The starting design is a 116-residue nanobody lying across the strands and neighbouring loops of ThiS, a sulfur carrier protein from Verrucomicrobiota. All structures and binding effects here come from calculation, not experiment.

Target: MSIQLNGKPHPLTAPITLSALLESLGLGGKPVVAELNGQPVLPRNFPSSQIQPGDSLEIITLAAGG

Starting design: EVQLQASGGGLVQAGGSLRLSCAASRSSYRILYWGWYRQAPGKQRELVASIIGPDYIEYPDSVKGRFAISRDNAENTVYLQMNSLKPEDTAVYYCNTVLGRAREFWGQGTQVTVSS

Computed backbone of the complex, before any changes:
């Protein structure tokens, strides 16, 4: 089971929050723009936004945080 | 393909104001992010204002209270109102944007020079 992360399969077998996913990618605390299933997710909502198997997630690290 | 056109730079005395604008060409994708950055000679590019979605706005402490970002979705345009300008604000100012599907684009930059 997986999600689509920036257009590539990424393993995910159970739901996690977007903030937890970002931490697992080494992006915790970094400025990012996120779009979940075609909808923007604001940084204040990262801890409460659930990512589930089958989701499509787009993440871009902003230059200032890079 | 999106092209960004930044304008509004120029020479201004310290304490003065300038308003920068950055217009995006046509796009079939919705704009998720606008950012204003600046780079002075010999320094790294730094963020001076950003807006994510309709109202998530951030500024670094160096410009907070003096600079204000805003957007006009109907015109695909972002603005930077710069007040109480200081000589240390002298730089080339760049806009960037992020569209859906993580596409990031940058403008050419506009020179801002603040004289003492």

Numbering runs sequentially along each chain, without an antibody scheme. The binder's CDR1 covers target V33, E35, P40 and L62, while CDR2 meets L42 and the helical P43 and R44. CDR3 reaches strand residues E35 and I60, and framework Y37 and L47 rest against target A64. Replacements are always in the binder, and their contact partners are in the target.

The first candidate changes Y to A at position 56, removing a CDR2 ring that rests on P43. This sequence is predicted to bind more loosely. No reliable pose emerges, perhaps because the ring's contact matters in this starting interface.

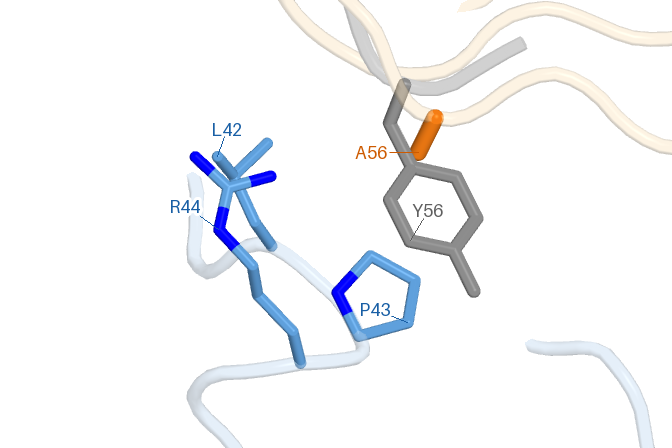
Y to A at 56 near target L42, P43 and R44, with the old side chain gray, the new one orange and target residues blue. Here and below, any dashes link polar atoms that lie close in one sampled model; the text goes by what most predictions agree on, which may be fewer bonds.

Next come D to Y at position 55, V to I at 98 and A to R at 102. D55 forms a salt bridge with R44, and the other two touch I60. The complex is predicted to form less readily, and its arrangement is uncertain. Losing the charge pair or crowding I60 could each be responsible.

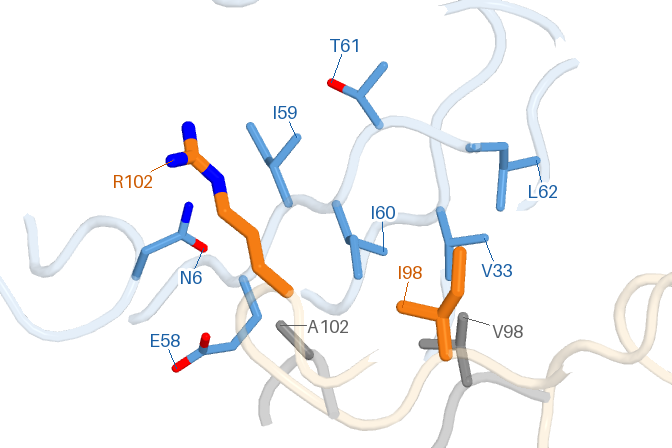
A to R at 102 and V to I at 98, overlaid on the earlier pose near target V33, I60 and L62.

R to L at position 101 alters a residue with a backbone hydrogen bond to E35. The modelled binder engages less tightly than the working design and finds no clear placement. Arginine's positive charge may suit the nearby acidic E35 and E58.

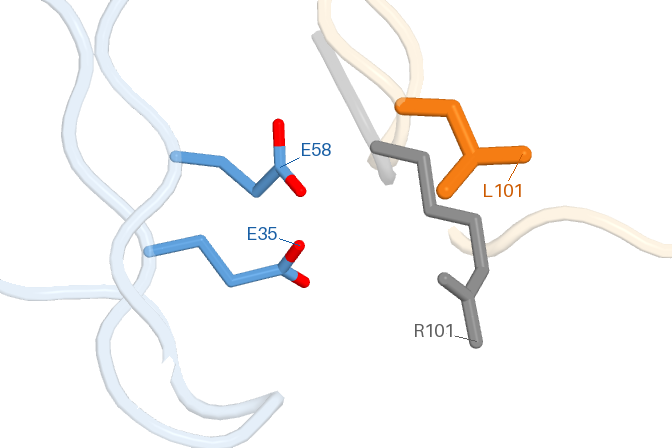
R to L at 101, overlaid on the earlier pose beside target E35 and E58.

Another candidate combines E to Y at position 58, which has no lasting contact, with A to L at 102, beside I60. It outperforms the working design in the prediction and takes its place. Y58 meets P31, and L102 spreads over V33, E35, E58, I59 and I60, plausibly burying more nonpolar surface. The pose shifts: binder Y37 hydrogen-bonds to the L62 backbone, L47 reaches A63 and I52 reaches P31, while R30 loosens from P40 and L32 from E35.

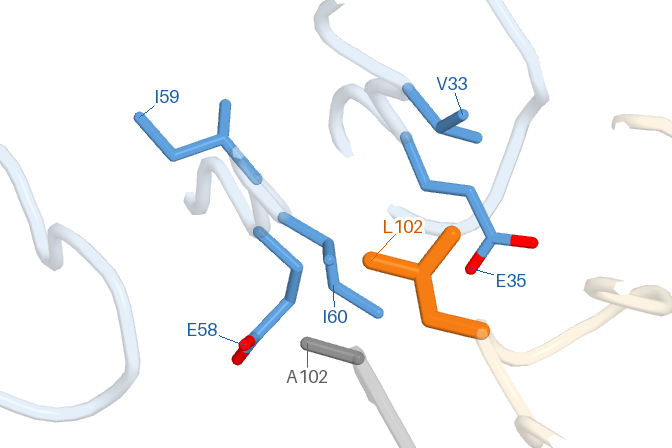
A to L at 102 among target V33, E35, E58, I59 and I60.

G to D at position 53 and E to Y at 104 replace residues that graze L42 and L62, respectively. The computed consequence is a loss in binding, with no settled pose. Such faint contacts do little to explain it.

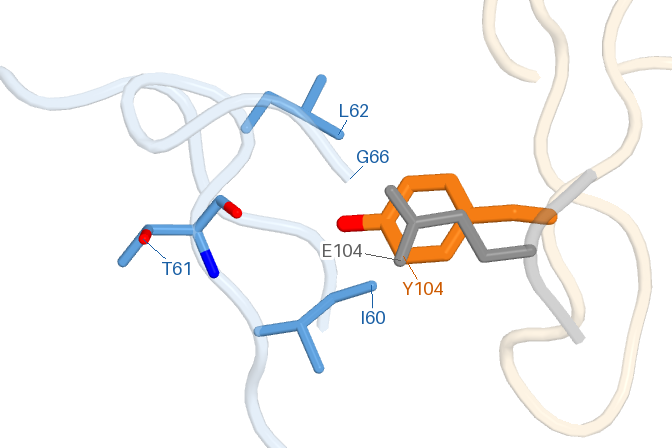
E to Y at 104 near target I60, T61 and L62.

L to G at position 102 removes the side chain spanning the strands around V33 and I60. Predicted binding worsens sharply, and no dependable pose remains. This lone replacement suggests that leucine anchors the interface, although glycine may also loosen the loop.

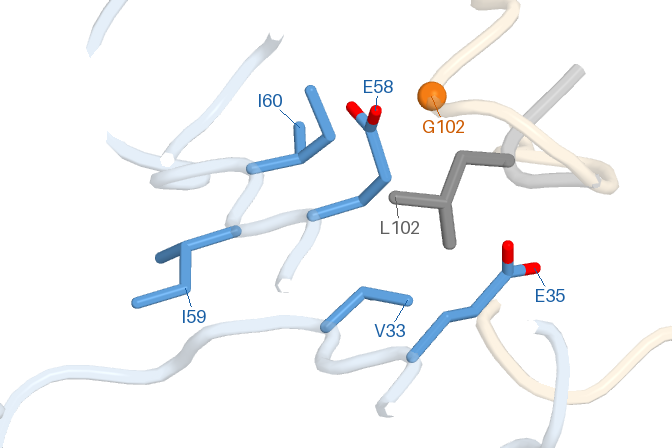
L to G at 102 facing target V33, E35 and I60.

Y to V at position 56, against P43, is paired with G to W at 100, which only brushes E35. This sequence is expected to bind far more loosely and lacks a clear pose. Tryptophan may be awkward by the acidic E35, but valine could contribute too.

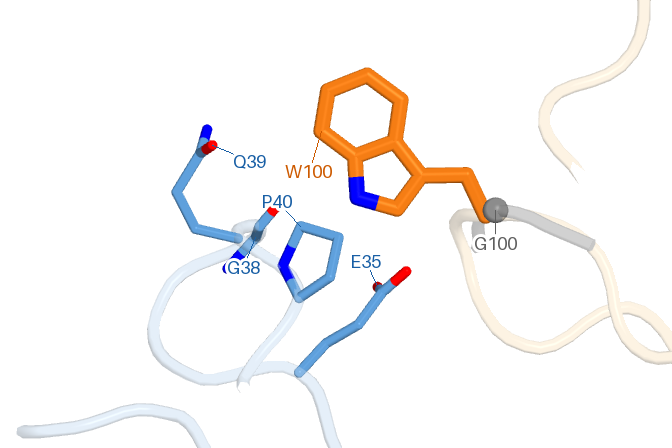
G to W at 100 near target E35, G38, Q39 and P40.

With G to R at position 100 alone, again at the fringe of E35, the complex is predicted to form about as readily, so the working design stays. R100 makes a salt bridge with E35, hydrogen-bonds to the G38 backbone and lies against P40. Binder Y37 and V98 lose interactions with L62, possibly cancelling the benefit.

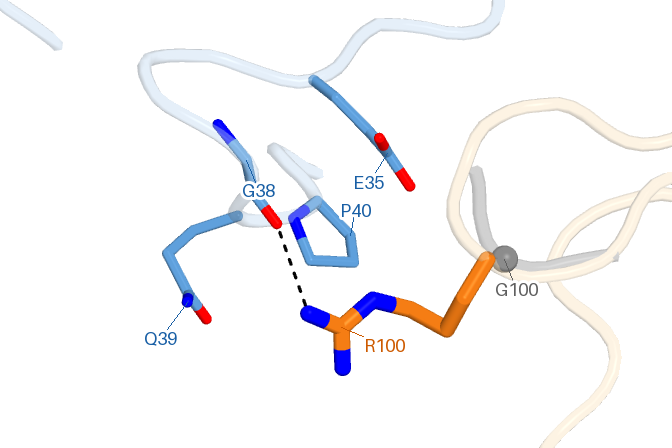
G to R at 100 beside target E35, G38 and P40.

G to R at position 100 now accompanies Y to N at 56, against P43, and E to I at 104, skimming L62. This binder is predicted to engage far more tightly and becomes the working design. R100 makes the same contacts, N56 keeps P43, and I104 meets I60, though V98 leaves L62. Since arginine alone was neutral, the gain probably involves the other replacements, perhaps a nonpolar residue displacing a charge near I60.

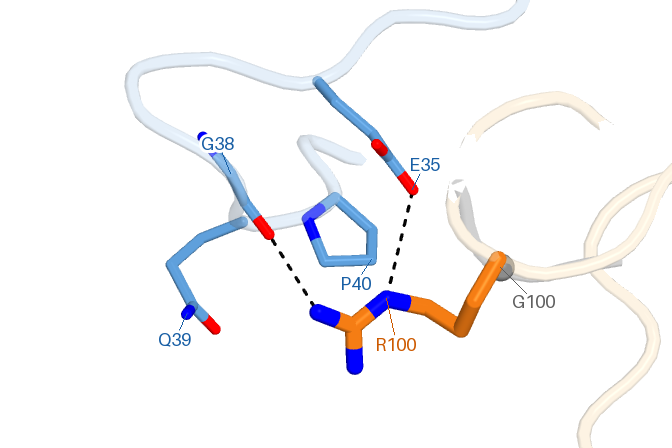
G to R at 100 with target E35, G38, Q39 and P40.

Y to W at position 58 enlarges the ring on P31, while R to D at 101 reverses a charge at the backbone bond to E35. The pair falls far below the working design in predicted binding, without a trustworthy pose. Repulsion from E35 or crowding at P31 could explain it.

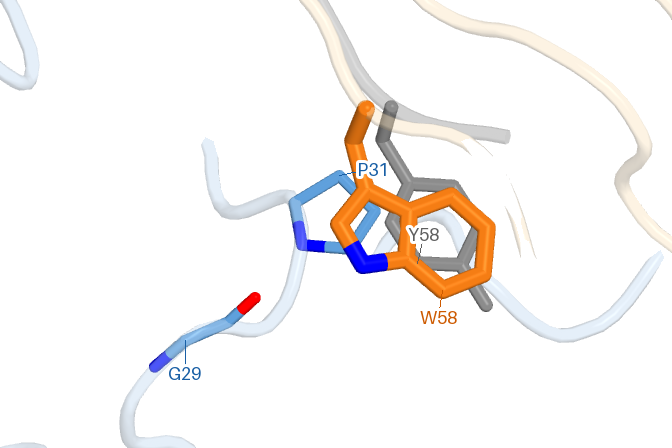
Y to W at 58 near target G29 and P31.

The next candidate has S to N at position 50, barely reaching P31, R to K at 100, which holds E35, G38 and P40, and R to V at 101, also bonded to E35. The computed effect is a large loss, with the pose unresolved. Lysine keeps the charge but lacks arginine's broad hydrogen-bonding group, though no single cause can be separated.

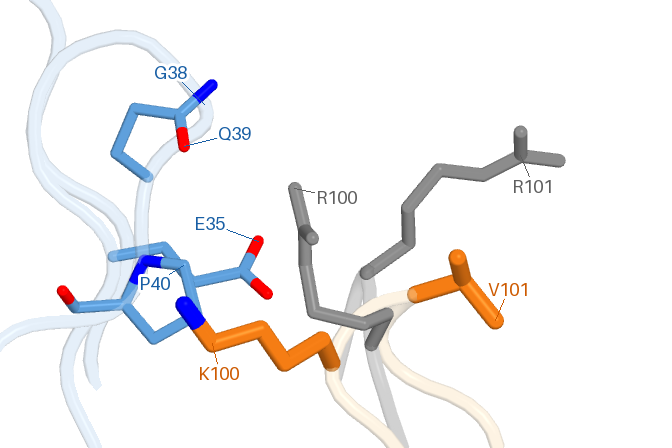
R to K at 100 and R to V at 101, overlaid on the earlier pose near target E35, G38 and P40.

L to T at position 99 changes a CDR3 residue with no persistent contact. Predicted binding improves, and T99 is carried forward. Threonine makes no lasting contact either, so the contacts leave this gain unexplained.

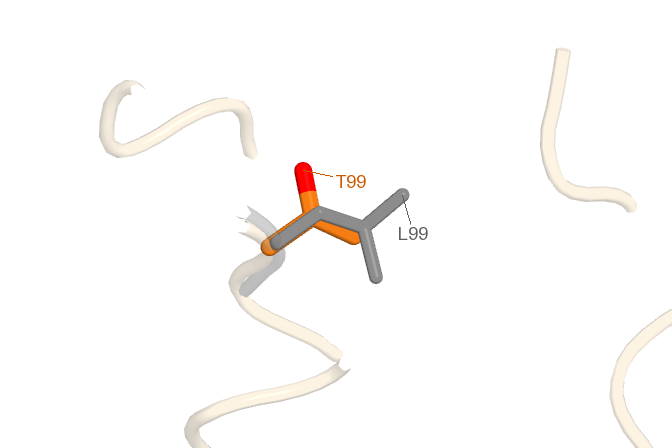
L to T at 99, with no target residue close enough to draw.

N to G at position 56 removes the side chain touching P43. The sequence is predicted to bind about as tightly, and N56 stays. Glycine loses the contact, which seems dispensable by now, whatever its role in the starting design.

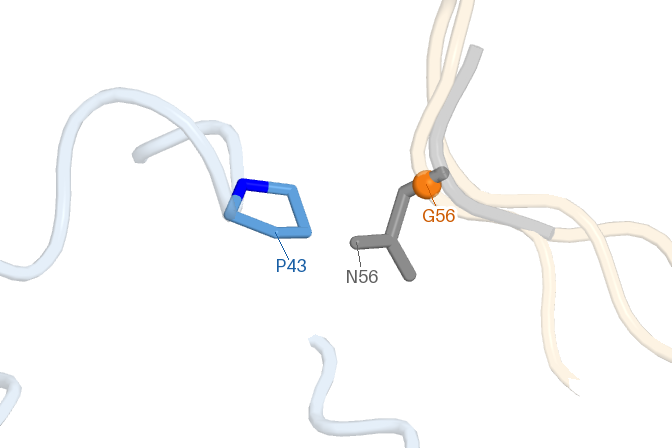
N to G at 56 beside target P43.

L to H at position 32, V to Y at 98 and R to E at 101 alter contacts with V33 and P40, with I60, and with E35, respectively. The modelled complex forms much less readily and has no definite arrangement. Polarity, bulk and charge repulsion are all possible causes.

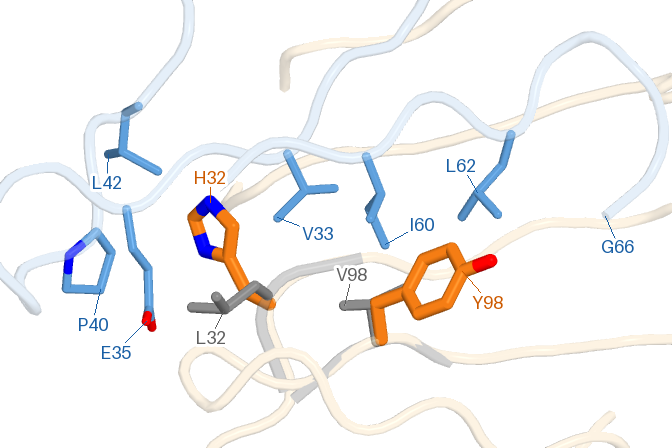
V to Y at 98 and L to H at 32, overlaid on the earlier pose near target V33, P40 and I60.

D to E at position 55 lengthens the partner of R44, N to Y at 56 restores a ring by P43, and L to G at 102 uncovers the strands. This binder is expected to engage far less tightly, with no convincing pose. G102 may suffice to explain that, given its earlier effect alone.

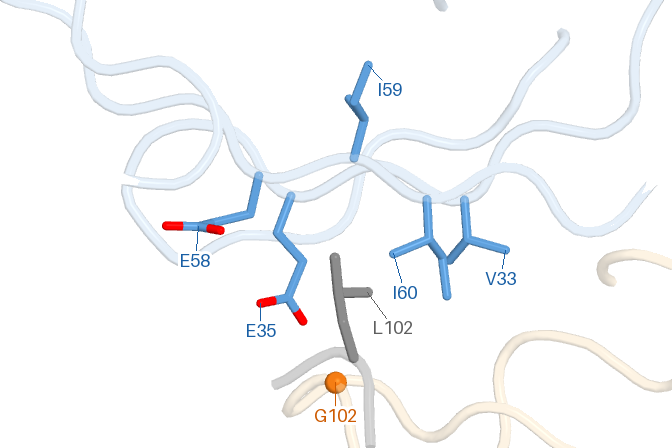
L to G at 102, overlaid on the earlier pose near target V33, E35 and I60.

N to Y at position 56, by P43, is then combined with L to F at 102, over the strands. The candidate greatly underperforms the working design in the prediction. Y56 touches P43 and F102 adds A34 to leucine's contacts, but D55 loses R44 and I104 loses I60. The added bulk may displace these neighbours.

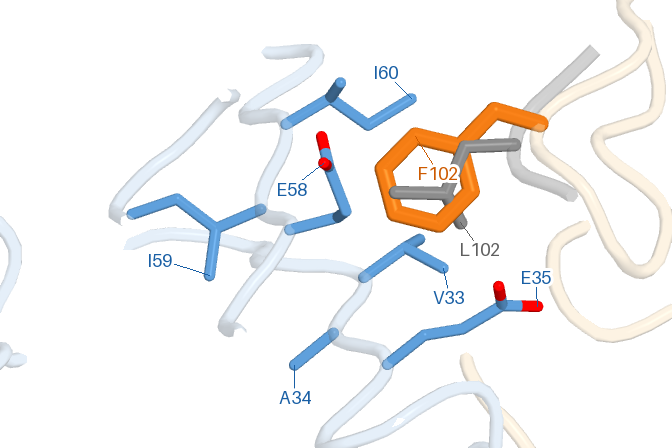
L to F at 102 among target V33, A34, E35 and I60.

R to K at position 30 and P to F at 54 change faint contacts, with P40 and with L42 and R44, while D to S at 55 removes the partner of R44. The predicted loss is large, and no pose is secure. The missing salt bridge is a plausible cause, but is not tested alone.

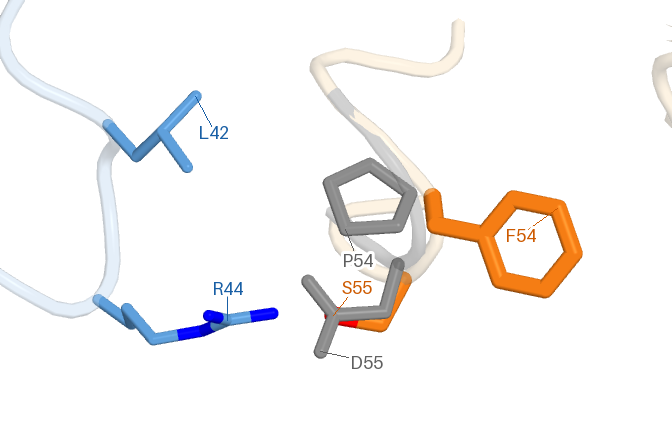
D to S at 55 and P to F at 54, overlaid on the earlier pose beside target L42 and R44.

Y to S at position 29, which has no stable contact, comes with I to V at 104, against I60. Predicted binding improves, and both are kept. S29 stays clear, V104 only grazes I60, and binder P54 now settles against L42. A small repositioning may be responsible, but neither replacement can be credited individually.

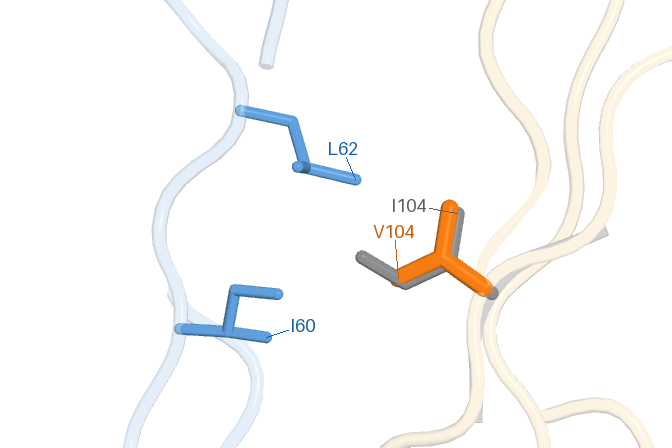
I to V at 104 near target I60 and L62.

That candidate is the best overall, with a confidently modelled interface and far stronger predicted binding than the start. It carries S29, N56, Y58, T99, R100, L102 and V104.

Final design: EVQLQASGGGLVQAGGSLRLSCAASRSSSRILYWGWYRQAPGKQRELVASIIGPDNIYYPDSVKGRFAISRDNAENTVYLQMNSLKPEDTAVYYCNTVTRRLRVFWGQGTQVTVSS

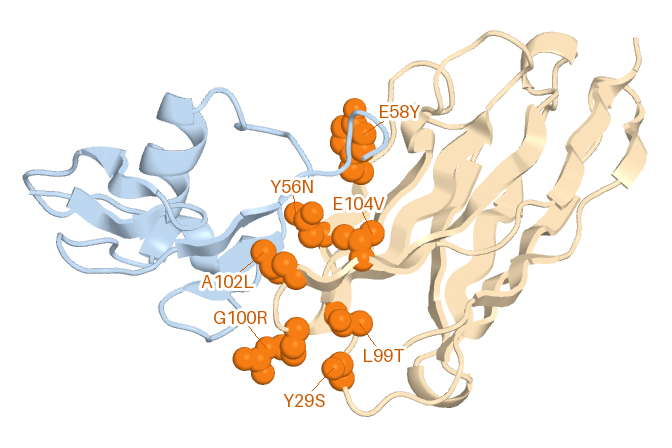
The final complex, with the target pale blue, the binder pale orange and side chains differing from the start as orange spheres.

The predictions favor a binder that covers the target's strands around V33 and I60 with a medium-sized nonpolar side chain, above all L102. Binder L32, Y33, Y37, L47 and I52 extend that cover, and Y58 lies on target P31. Charges complement the target at the edges, with R100 and R101 at E35 and D55 at R44. Support is firmest for L102 and R101, each weakened by a lone replacement. The best designs have threonine at 99, a modest side chain at 56 and a small aliphatic one at 104. The predictions argue against glycine at 102 and leucine at 101 and, less certainly, against acids at 101, losing D55, or bulky rings at 98, 100 and 102.